# A helical minibinder on an HMA domain

The binder covered a patch of helix and loop on an HMA domain-containing protein from Bacillota. A cysteine-bearing loop led into a helix with an exposed histidine, and beside them another helix ended in a turn bearing a tyrosine and flanked by charged residues.

Target sequence: MGCCSSKREGHTAAAGAGDGVVTTQVRAAGMSCQHCVMAIKKSVGNLPGVKDVNVDLATGLVTVAHSATGPDREAIRGAIREAGYEPED

Starting binder, 93 residues: SRFRVRRLFRRIMRRLERYRRRSERVRRRYNELIALYEEVMRIESERLLRRIGEFAQDFLDYLEENPNMSAEEAEAALADFLYRVRNMIRRAQ

Computed backbone of the complex, before any changes:
């Protein structure tokens, strides 16, 4: 599980989701309007194994539901960068 | 790639004209857009120009899909576009 290796961020995934679905959260800078939500959802959502993407503009948190064999944290961070934003954690 | 980026920036400018006339905040961001356009036209990297073109196309599509957005929404979307392009240029350097 990629999210289990991130002890230093205080991030907590619901470990052991029974259907092989895990949640990973990444904070990003530069997200200030609804257009950024659409851009991040598109870029992150194109990663193989991603099932859902939620973006919280107030906190800057990108929450990704994905398969256990789906993207690791670095792939998600890369997709955020490809959308033009800066991952902070 | 430079020709496409130039065309996209000019279309964005045309779409923002009505907001520029009625909002000082949009007008200031529009001036930033002009300065950024001149910077982008000096870029030699085809890869960077292609990426900027993708961002510009995405923003143009957003403007066309939301023709009735408020001046406040237009300013925020323009600021977002400027940030994305500037961030991409910064990373390339």
């Amino acid at each position: 599980m990629g999210c289990c290796s991130s002890k230093r961020e205080g991030h907590t995934a619901a470990a052991g989701a029974g259907d092989g679905v895990v949640t990973t959260q990444v904070r990003a800078a530069g997200m200030s309007c609804q257009h950024c939500v659409m851009a991040i959802k598109k870029s992150v959502g194109n990663l193989p194994g991603v099932k859902d993407v939620n973006v919280d503009l107030a906190t800057g948190l990108v929450t990704v539901a994905h398969s256990a064999t789906g993207p690791d944290r670095e792939a998600i961070r890369g997709a955020i960068r490809e959308a033009g934003y800066e991952p902070e954690d | 790639s430079r020709f496409r980026v130039r065309r996209l920036f000019r279309r964005i400018m045309r779409r923002l004209e009505r907001y520029r006339r009625r909002s000082e905040r949009v007008r200031r961001r529009y001036n930033e857009l002009i300065a950024l356009y001149e910077e982008v036209m000096r870029i030699e990297s085809e890869r960077l120009l292609r990426r900027i073109g993708e961002f510009a196309q995405d923003f143009l599509d957003y403007l066309e899909e939301n023709p009735n957005m408020s001046a406040e929404e237009a300013e925020a979307a323009l600021a977002d576009f400027l940030y994305r392009v500037r961030n991409m240029i910064r990373r390339a350097q």

All structures and binding effects described here were computed, not measured. The binder met the target through its third and fourth helices. Every mutation below was made in the binder, on the running best, and the residues it contacted belong to the target.

## The histidine and the cysteine loop

The first variant changed aspartate 58 to alanine, phenylalanine 59 to tyrosine and tyrosine 62 to tryptophan. The aspartate had hydrogen-bonded to the target's His35 and both rings had rested against it, with the tyrosine also reaching Met38. The variant was predicted to bind far worse. It had no reliable placement, perhaps because so much around the histidine changed at once.

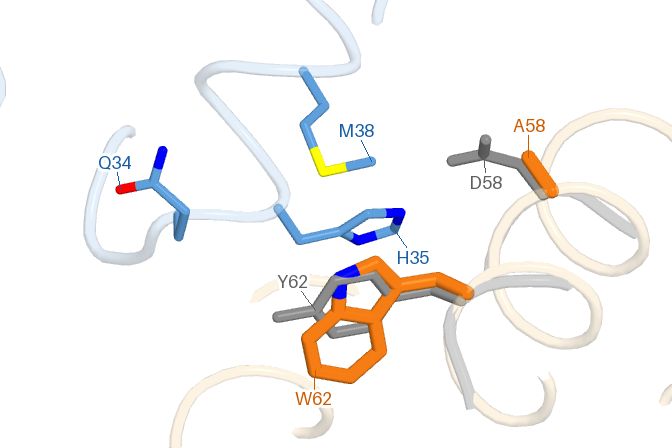
Tyrosine 62 to tryptophan and aspartate 58 to alanine near the target's His35 and Met38, overlaid on the earlier pose, with old side chains gray, new ones orange and target residues blue. In every panel, a dashed line is a polar contact in that particular model; the text goes by what most predictions agree on, which may be fewer bonds.

Next came aspartate 80 to glutamate, tyrosine 83 to asparagine and arginine 91 to leucine. The aspartate had lain against Cys33 and hydrogen-bonded to Tyr85, the tyrosine had covered Gly30 and Tyr85, and the arginine had engaged Arg81, Tyr85 and Glu86. Predicted binding was worse. The glutamate added hydrogen bonds to Ser32 and Cys33 and the leucine met Arg81 and Glu82, but the asparagine only grazed Gly84. Losing the ring, along with contacts to His35 and Glu86, may have outweighed the gains.

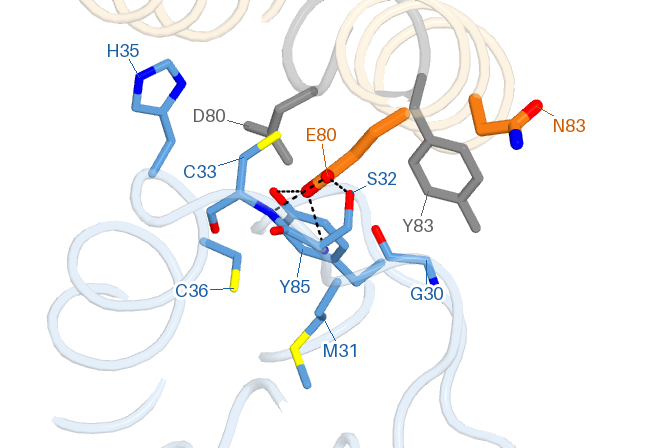
Aspartate 80 to glutamate and tyrosine 83 to asparagine near the target's Gly30, Ser32 and Tyr85.

Phenylalanine 59 to serine, aspartate 80 to asparagine and arginine 90 to glutamate altered contacts with His35, Tyr85 and Glu86, respectively. This variant was predicted to bind far worse and could not be placed with confidence. Swapping a salt bridge to Glu86 for a like charge was one plausible cause.

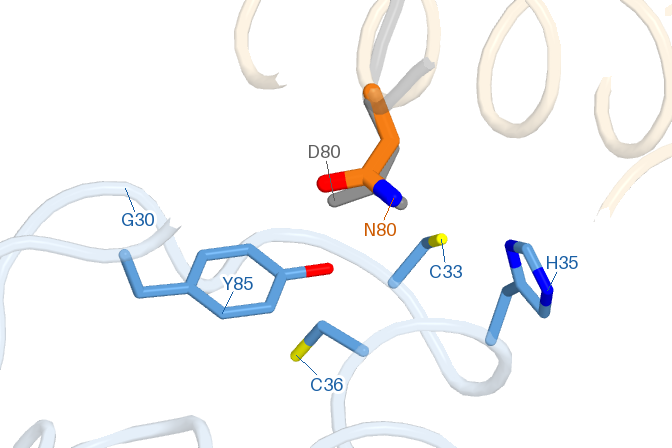
Aspartate 80 to asparagine near the target's Cys33 and Tyr85, overlaid on the earlier pose.

Another variant combined aspartate 58 to methionine, tyrosine 83 to glutamate and arginine 90 to histidine, at sites facing His35, Gly30 and Glu86. It too was expected to bind far worse, with no clear pose. A charged glutamate was probably a poor substitute for a ring lying over glycine.

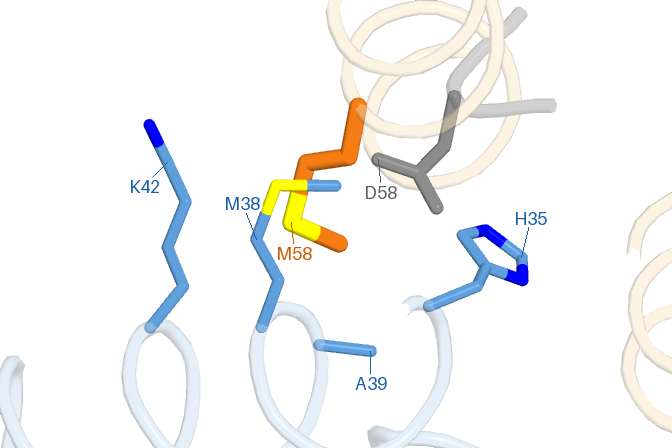
Aspartate 58 to methionine near the target's His35 and Met38.

Aspartate 58 to tyrosine, aspartate 80 to alanine and arginine 91 to aspartate replaced hydrogen-bond partners of His35 and Tyr85 and a salt-bridge partner of Glu86. The prediction was for far worse binding, in an uncertain position. Alanine cannot hydrogen-bond through its side chain, and the new aspartate may have repelled Glu86.

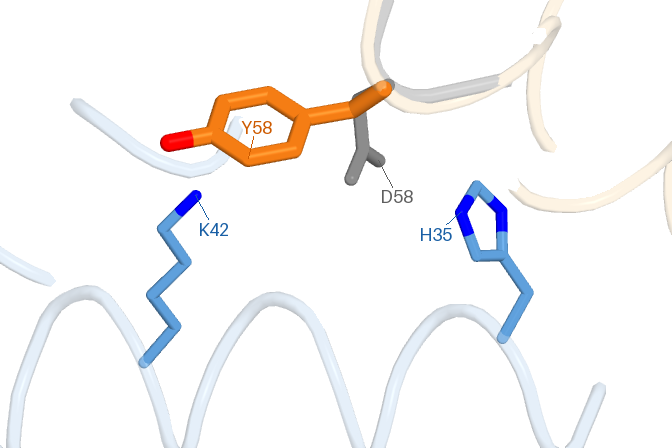
Aspartate 58 to tyrosine near the target's His35 and Lys42, overlaid on the earlier pose.

Tyrosine 62 to aspartate accompanied aspartate 80 to threonine, changing the residues against His35 and Tyr85. Modelled binding was far worse, and no dependable complex emerged. Both replacements were shorter and may not have reached their partners.

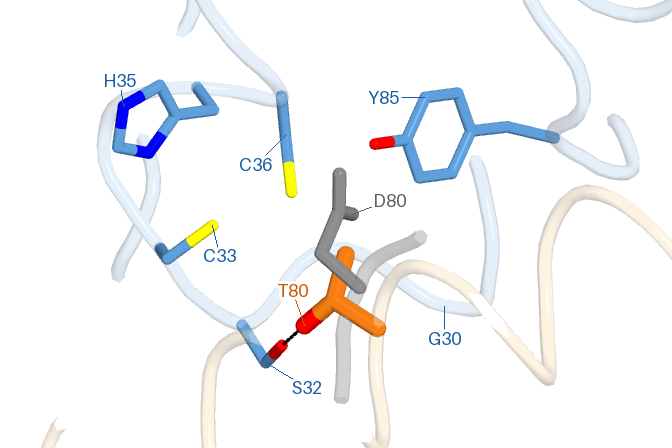
Aspartate 80 to threonine near the target's Cys33, Cys36 and Tyr85.

## The fourth helix and its flanks

Alanine 76 to leucine, alanine 79 to glutamine and arginine 91 to glutamine came next. The first alanine had only brushed Cys33, the second had no lasting contact, and the arginine had paired with Glu86 while sitting near the positive Arg81. The variant was predicted to bind better and became the running best. The binder's Leu76 formed a backbone hydrogen bond with Ser32, its Gln79 lightly touched that serine, and its Tyr83 gained Ala29. Its Gln91 lay against Arg81 without a like charge. Closer loop contact or reduced repulsion could explain the gain.

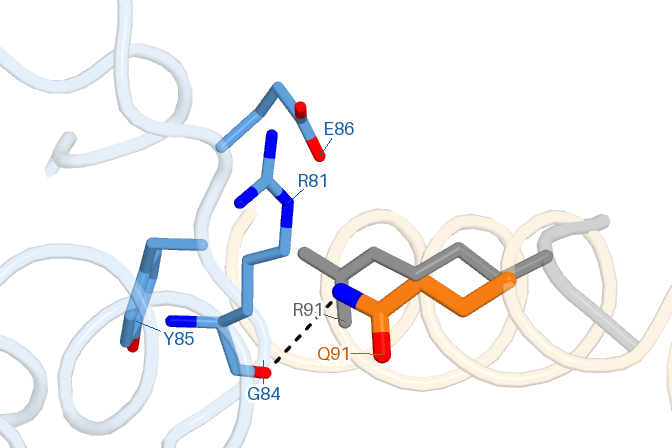
Arginine 91 to glutamine near the target's Arg81 and Glu86.

Aspartate 58 to tyrosine and tyrosine 62 to serine, both at His35, were joined by arginine 84 to leucine. That arginine had lain along Gly84 and Tyr85 and hydrogen-bonded to the Ala83 backbone. Binding was predicted to be far worse, with the pose unresolved. Backbone carbonyls at a helix end welcome a hydrogen-bond donor, which leucine's side chain lacks.

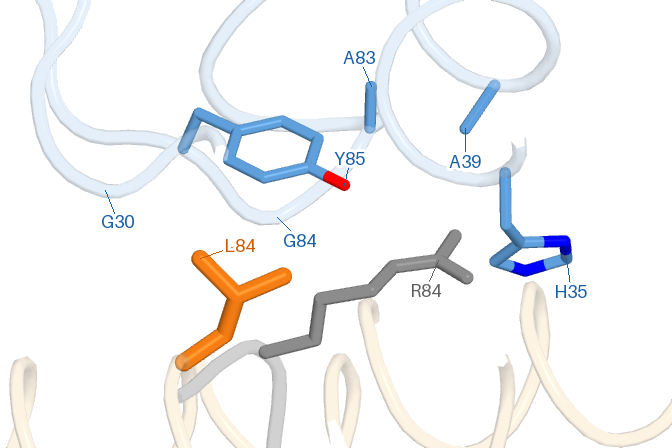
Arginine 84 to leucine near the target's Ala83, Gly84 and Tyr85.

The next mutations were aspartate 80 to valine, asparagine 87 to proline and arginine 90 to lysine, whose original residues had bonded to Tyr85, the Gly84 backbone and Glu86. Far worse binding was predicted, without a trustworthy pose. Besides the lost hydrogen bonds, proline may have distorted the binder's helix.

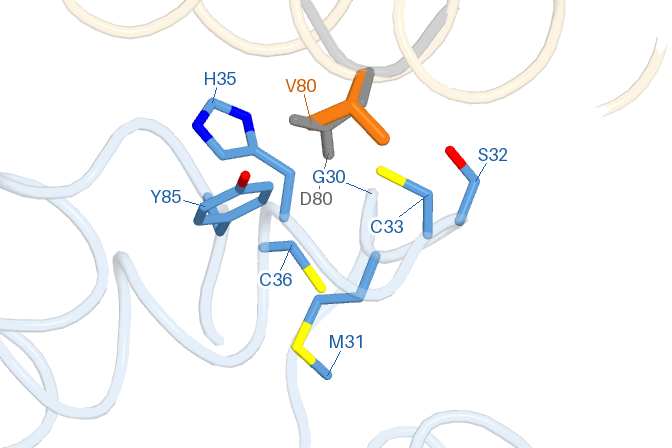
Aspartate 80 to valine near the target's Cys33 and Tyr85, overlaid on the earlier pose.

## The helix end and the tyrosine turn

Phenylalanine 55 to tyrosine altered a ring resting on Ala83 and Gly84. With it came leucine 76 to alanine, beside Ser32, and tyrosine 83 to arginine, over Ala29, Gly30 and Tyr85. The combination was predicted to bind far worse and found no settled position. Flexible arginine may have covered that patch less well than a flat ring.

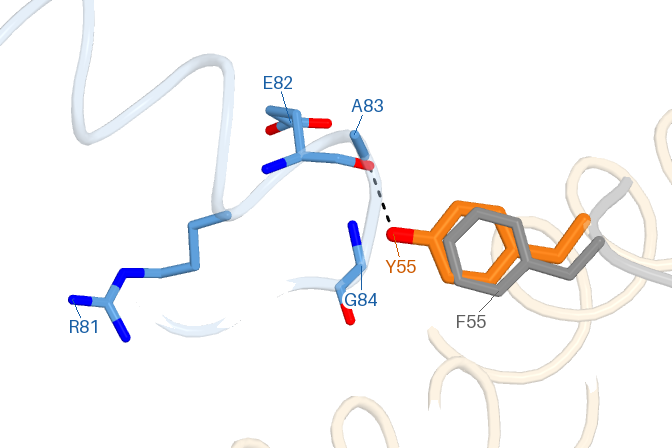
Phenylalanine 55 to tyrosine near the target's Ala83 and Gly84.

Phenylalanine 55 to tyrosine was then paired with asparagine 66 to phenylalanine, at a binder loop position with no steady contact. This pair was predicted to bind worse. The tyrosine added hydrogen bonds to the Glu82 and Gly84 backbones, while the new phenylalanine found no partner. Contacts with Ser32 and Ala29 disappeared, suggesting that the binder had shifted to accommodate the hydroxyl.

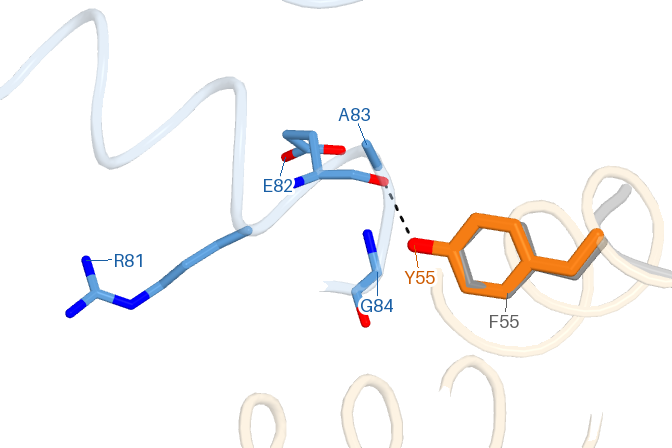
Phenylalanine 55 to tyrosine beside the target's Glu82 and Gly84.

Tyrosine 62 to alanine, aspartate 80 to phenylalanine and arginine 84 to isoleucine affected contacts with His35, Tyr85 and Ala83. The modelled variant bound far worse and lacked a credible pose. Greasy side chains at positions 80 and 84 probably left polar target groups unsatisfied.

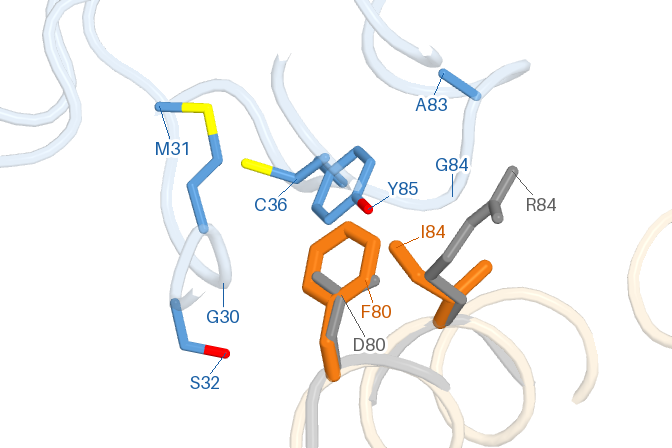
Aspartate 80 to phenylalanine and arginine 84 to isoleucine near the target's Cys36, Ala83 and Tyr85, overlaid on the earlier pose.

Aspartate 58 to arginine, methionine 88 to asparagine and arginine 90 to tyrosine followed. The originals had bonded to His35, skimmed Arg81 and Glu82, and paired with Glu86, respectively. Again the prediction was far worse binding. With the placement uncertain, no contacts identified the cause.

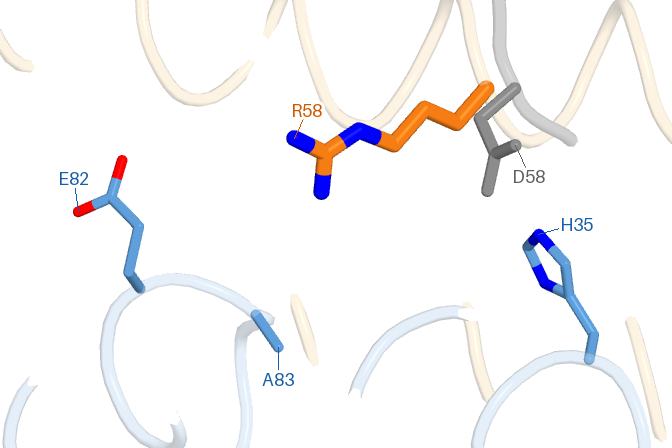
Aspartate 58 to arginine near the target's His35, Glu82 and Ala83.

Arginine 51 to serine and arginine 84 to phenylalanine replaced hydrogen-bond donors to the backbones of Glu82 and Ala83. Together they were expected to bind far worse, and no firm pose resulted. As with leucine and isoleucine at position 84, a nonpolar group may have suited the helix end poorly.

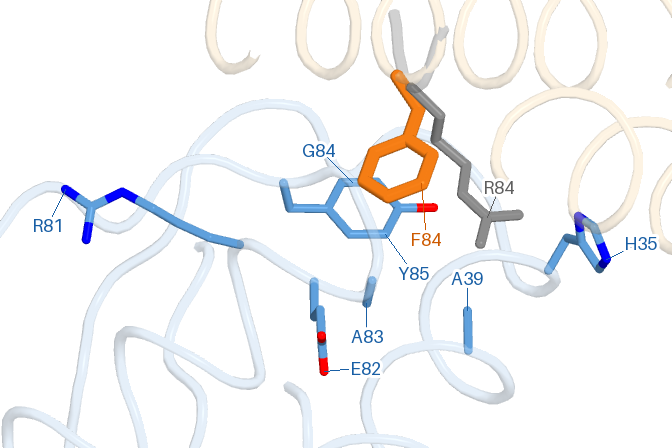
Arginine 84 to phenylalanine near the target's Ala83 and Tyr85, overlaid on the earlier pose.

## The histidine helix and the charged rim

Tyrosine 62 to leucine, asparagine 66 to phenylalanine and alanine 77 to threonine were tried together. The tyrosine had leaned on His35, the asparagine had no stable partner, and the alanine had just reached Cys33. Predicted binding was far better, making this the running best. Both leucine and phenylalanine now lay against His35, and threonine pressed on Cys33. The binder's Glu73 replaced its Asp58 in hydrogen-bonding to His35, and its Asp80 gained Cys36 and the Ser32 backbone. Leucine, compact but still hydrophobic, may have let the binder settle closer, bringing the previously idle phenylalanine within reach, though no mutation was isolated.

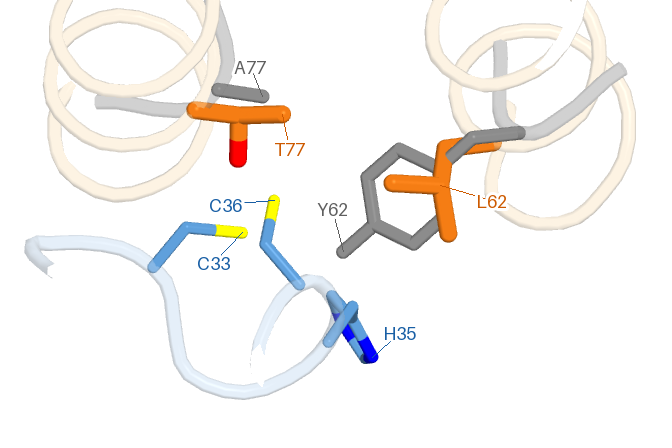
Tyrosine 62 to leucine and alanine 77 to threonine near the target's Cys33, His35 and Cys36.

Then came arginine 51 to asparagine, tyrosine 83 to phenylalanine and asparagine 87 to tyrosine. The arginine had formed a salt bridge with Glu82, the tyrosine had spanned Ala29, Gly30 and Tyr85, and the asparagine had hydrogen-bonded to Gly84, Tyr85 and Glu86. The variant was predicted to bind far worse, with no convincing placement. A bulky ring at position 87 may have disrupted those bonds to the turn.

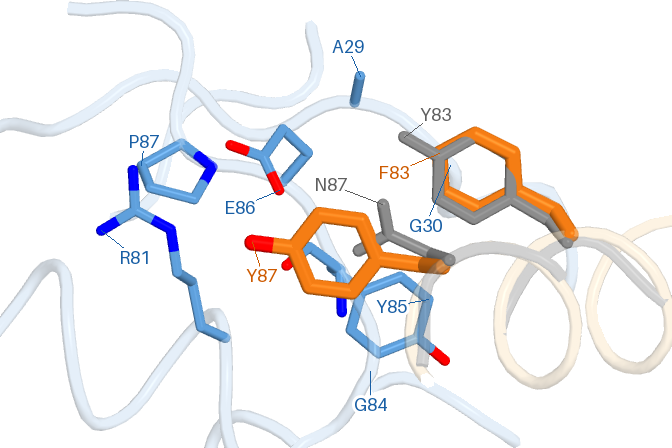
Tyrosine 83 to phenylalanine and asparagine 87 to tyrosine near the target's Gly30, Gly84 and Tyr85, overlaid on the earlier pose.

Threonine 77 to methionine, tyrosine 83 to arginine and methionine 88 to glutamate changed residues against Cys33, over Gly30 and loosely near Glu82. Computed binding was far worse and the pose indeterminate. The ring was lost again, and the glutamate may have repelled Glu82.

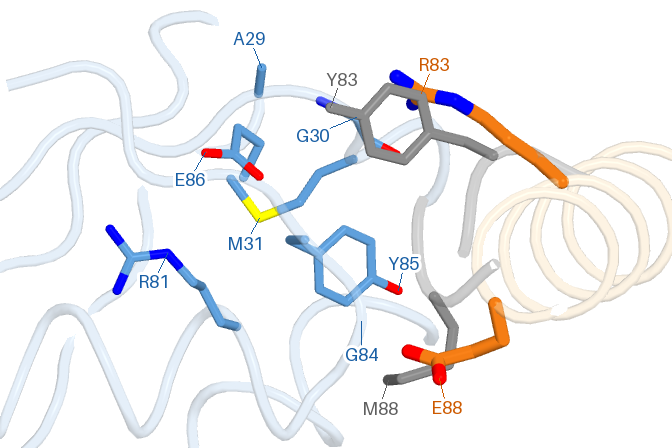
Tyrosine 83 to arginine and methionine 88 to glutamate near the target's Gly30, Arg81 and Tyr85.

Arginine 51 to tryptophan, phenylalanine 55 to tyrosine and leucine 62 to alanine altered contacts with Glu82, Ala83 and His35. This set was predicted to bind far worse and could not be positioned reliably. Alanine was probably too small to cover the histidine.

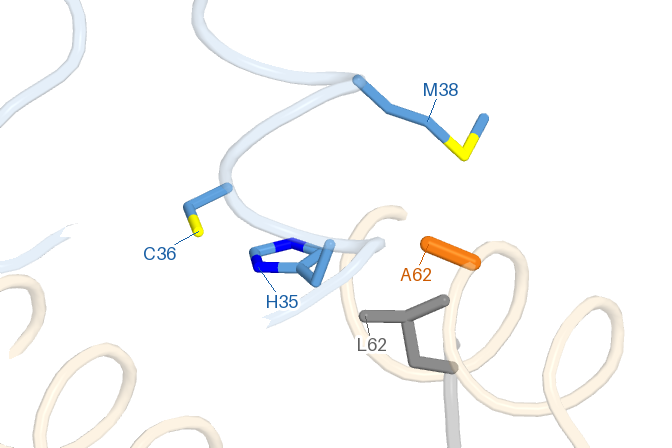
Leucine 62 to alanine near the target's His35 and Cys36.

Arginine 51 to serine returned with methionine 88 to lysine. The arginine had bonded to Glu82, while the methionine had only skirted Arg81, Glu82 and Gly84. The pair was predicted to bind better and was carried forward. The serine made no steady contact, but the lysine hydrogen-bonded to the Arg81 backbone, plausibly capping the helix end. The binder's Leu62 gained Cys36, and its Glu73 released His35. That serine was tolerated here suggested that its earlier companion, arginine 84 to phenylalanine, had caused that variant's drop.

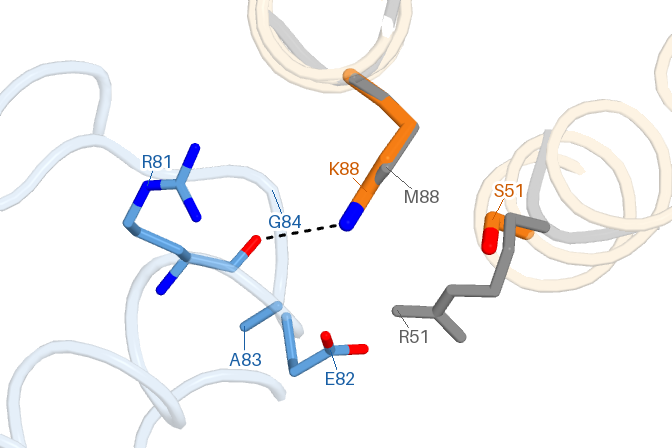
Methionine 88 to lysine and arginine 51 to serine near the target's Arg81 and Glu82.

## The interface as a whole

That variant was the overall best, predicted to bind far better than the start and with a confidently modelled interface.

Final binder: SRFRVRRLFRRIMRRLERYRRRSERVRRRYNELIALYEEVMRIESERLLRSIGEFAQDFLDLLEEFPNMSAEEAELTLQDFLYRVRNKIRQAQ

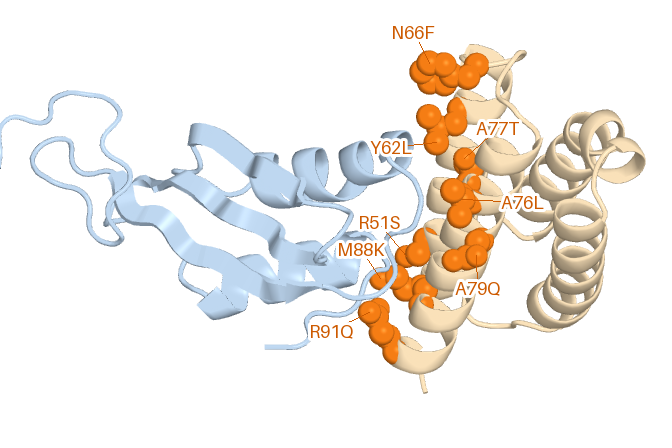
The final complex, with the target pale blue, the binder pale orange and side chains that differ from the start as orange spheres.

Because mutations came in groups, the lessons for single positions are inferences. The predictions favored hydrophobic cover from the binder's Leu62 and Phe66 over the target's His35, and from its Phe55 over the target's Ala83 and Gly84. Along the target's cysteine loop, they favored the binder's Leu76, Thr77 and Gln79, with its Asp80 bonding to Ser32 and Tyr85 and its Tyr83 lying over Ala29, Gly30 and Tyr85. At the target's helix end and turn, they favored hydrogen-bond donors to the backbone, supplied by the binder's Arg84, Asn87 and Lys88, with its neutral Gln91 beside the target's Arg81. Salt bridges to Glu82 and Glu86 appeared dispensable.

In the binder, the predictions argued against replacing Asp80 or Tyr83, putting nonpolar side chains at 84, proline or a ring at 87, tyrosine at 55, or very small, charged or oversized residues at 62.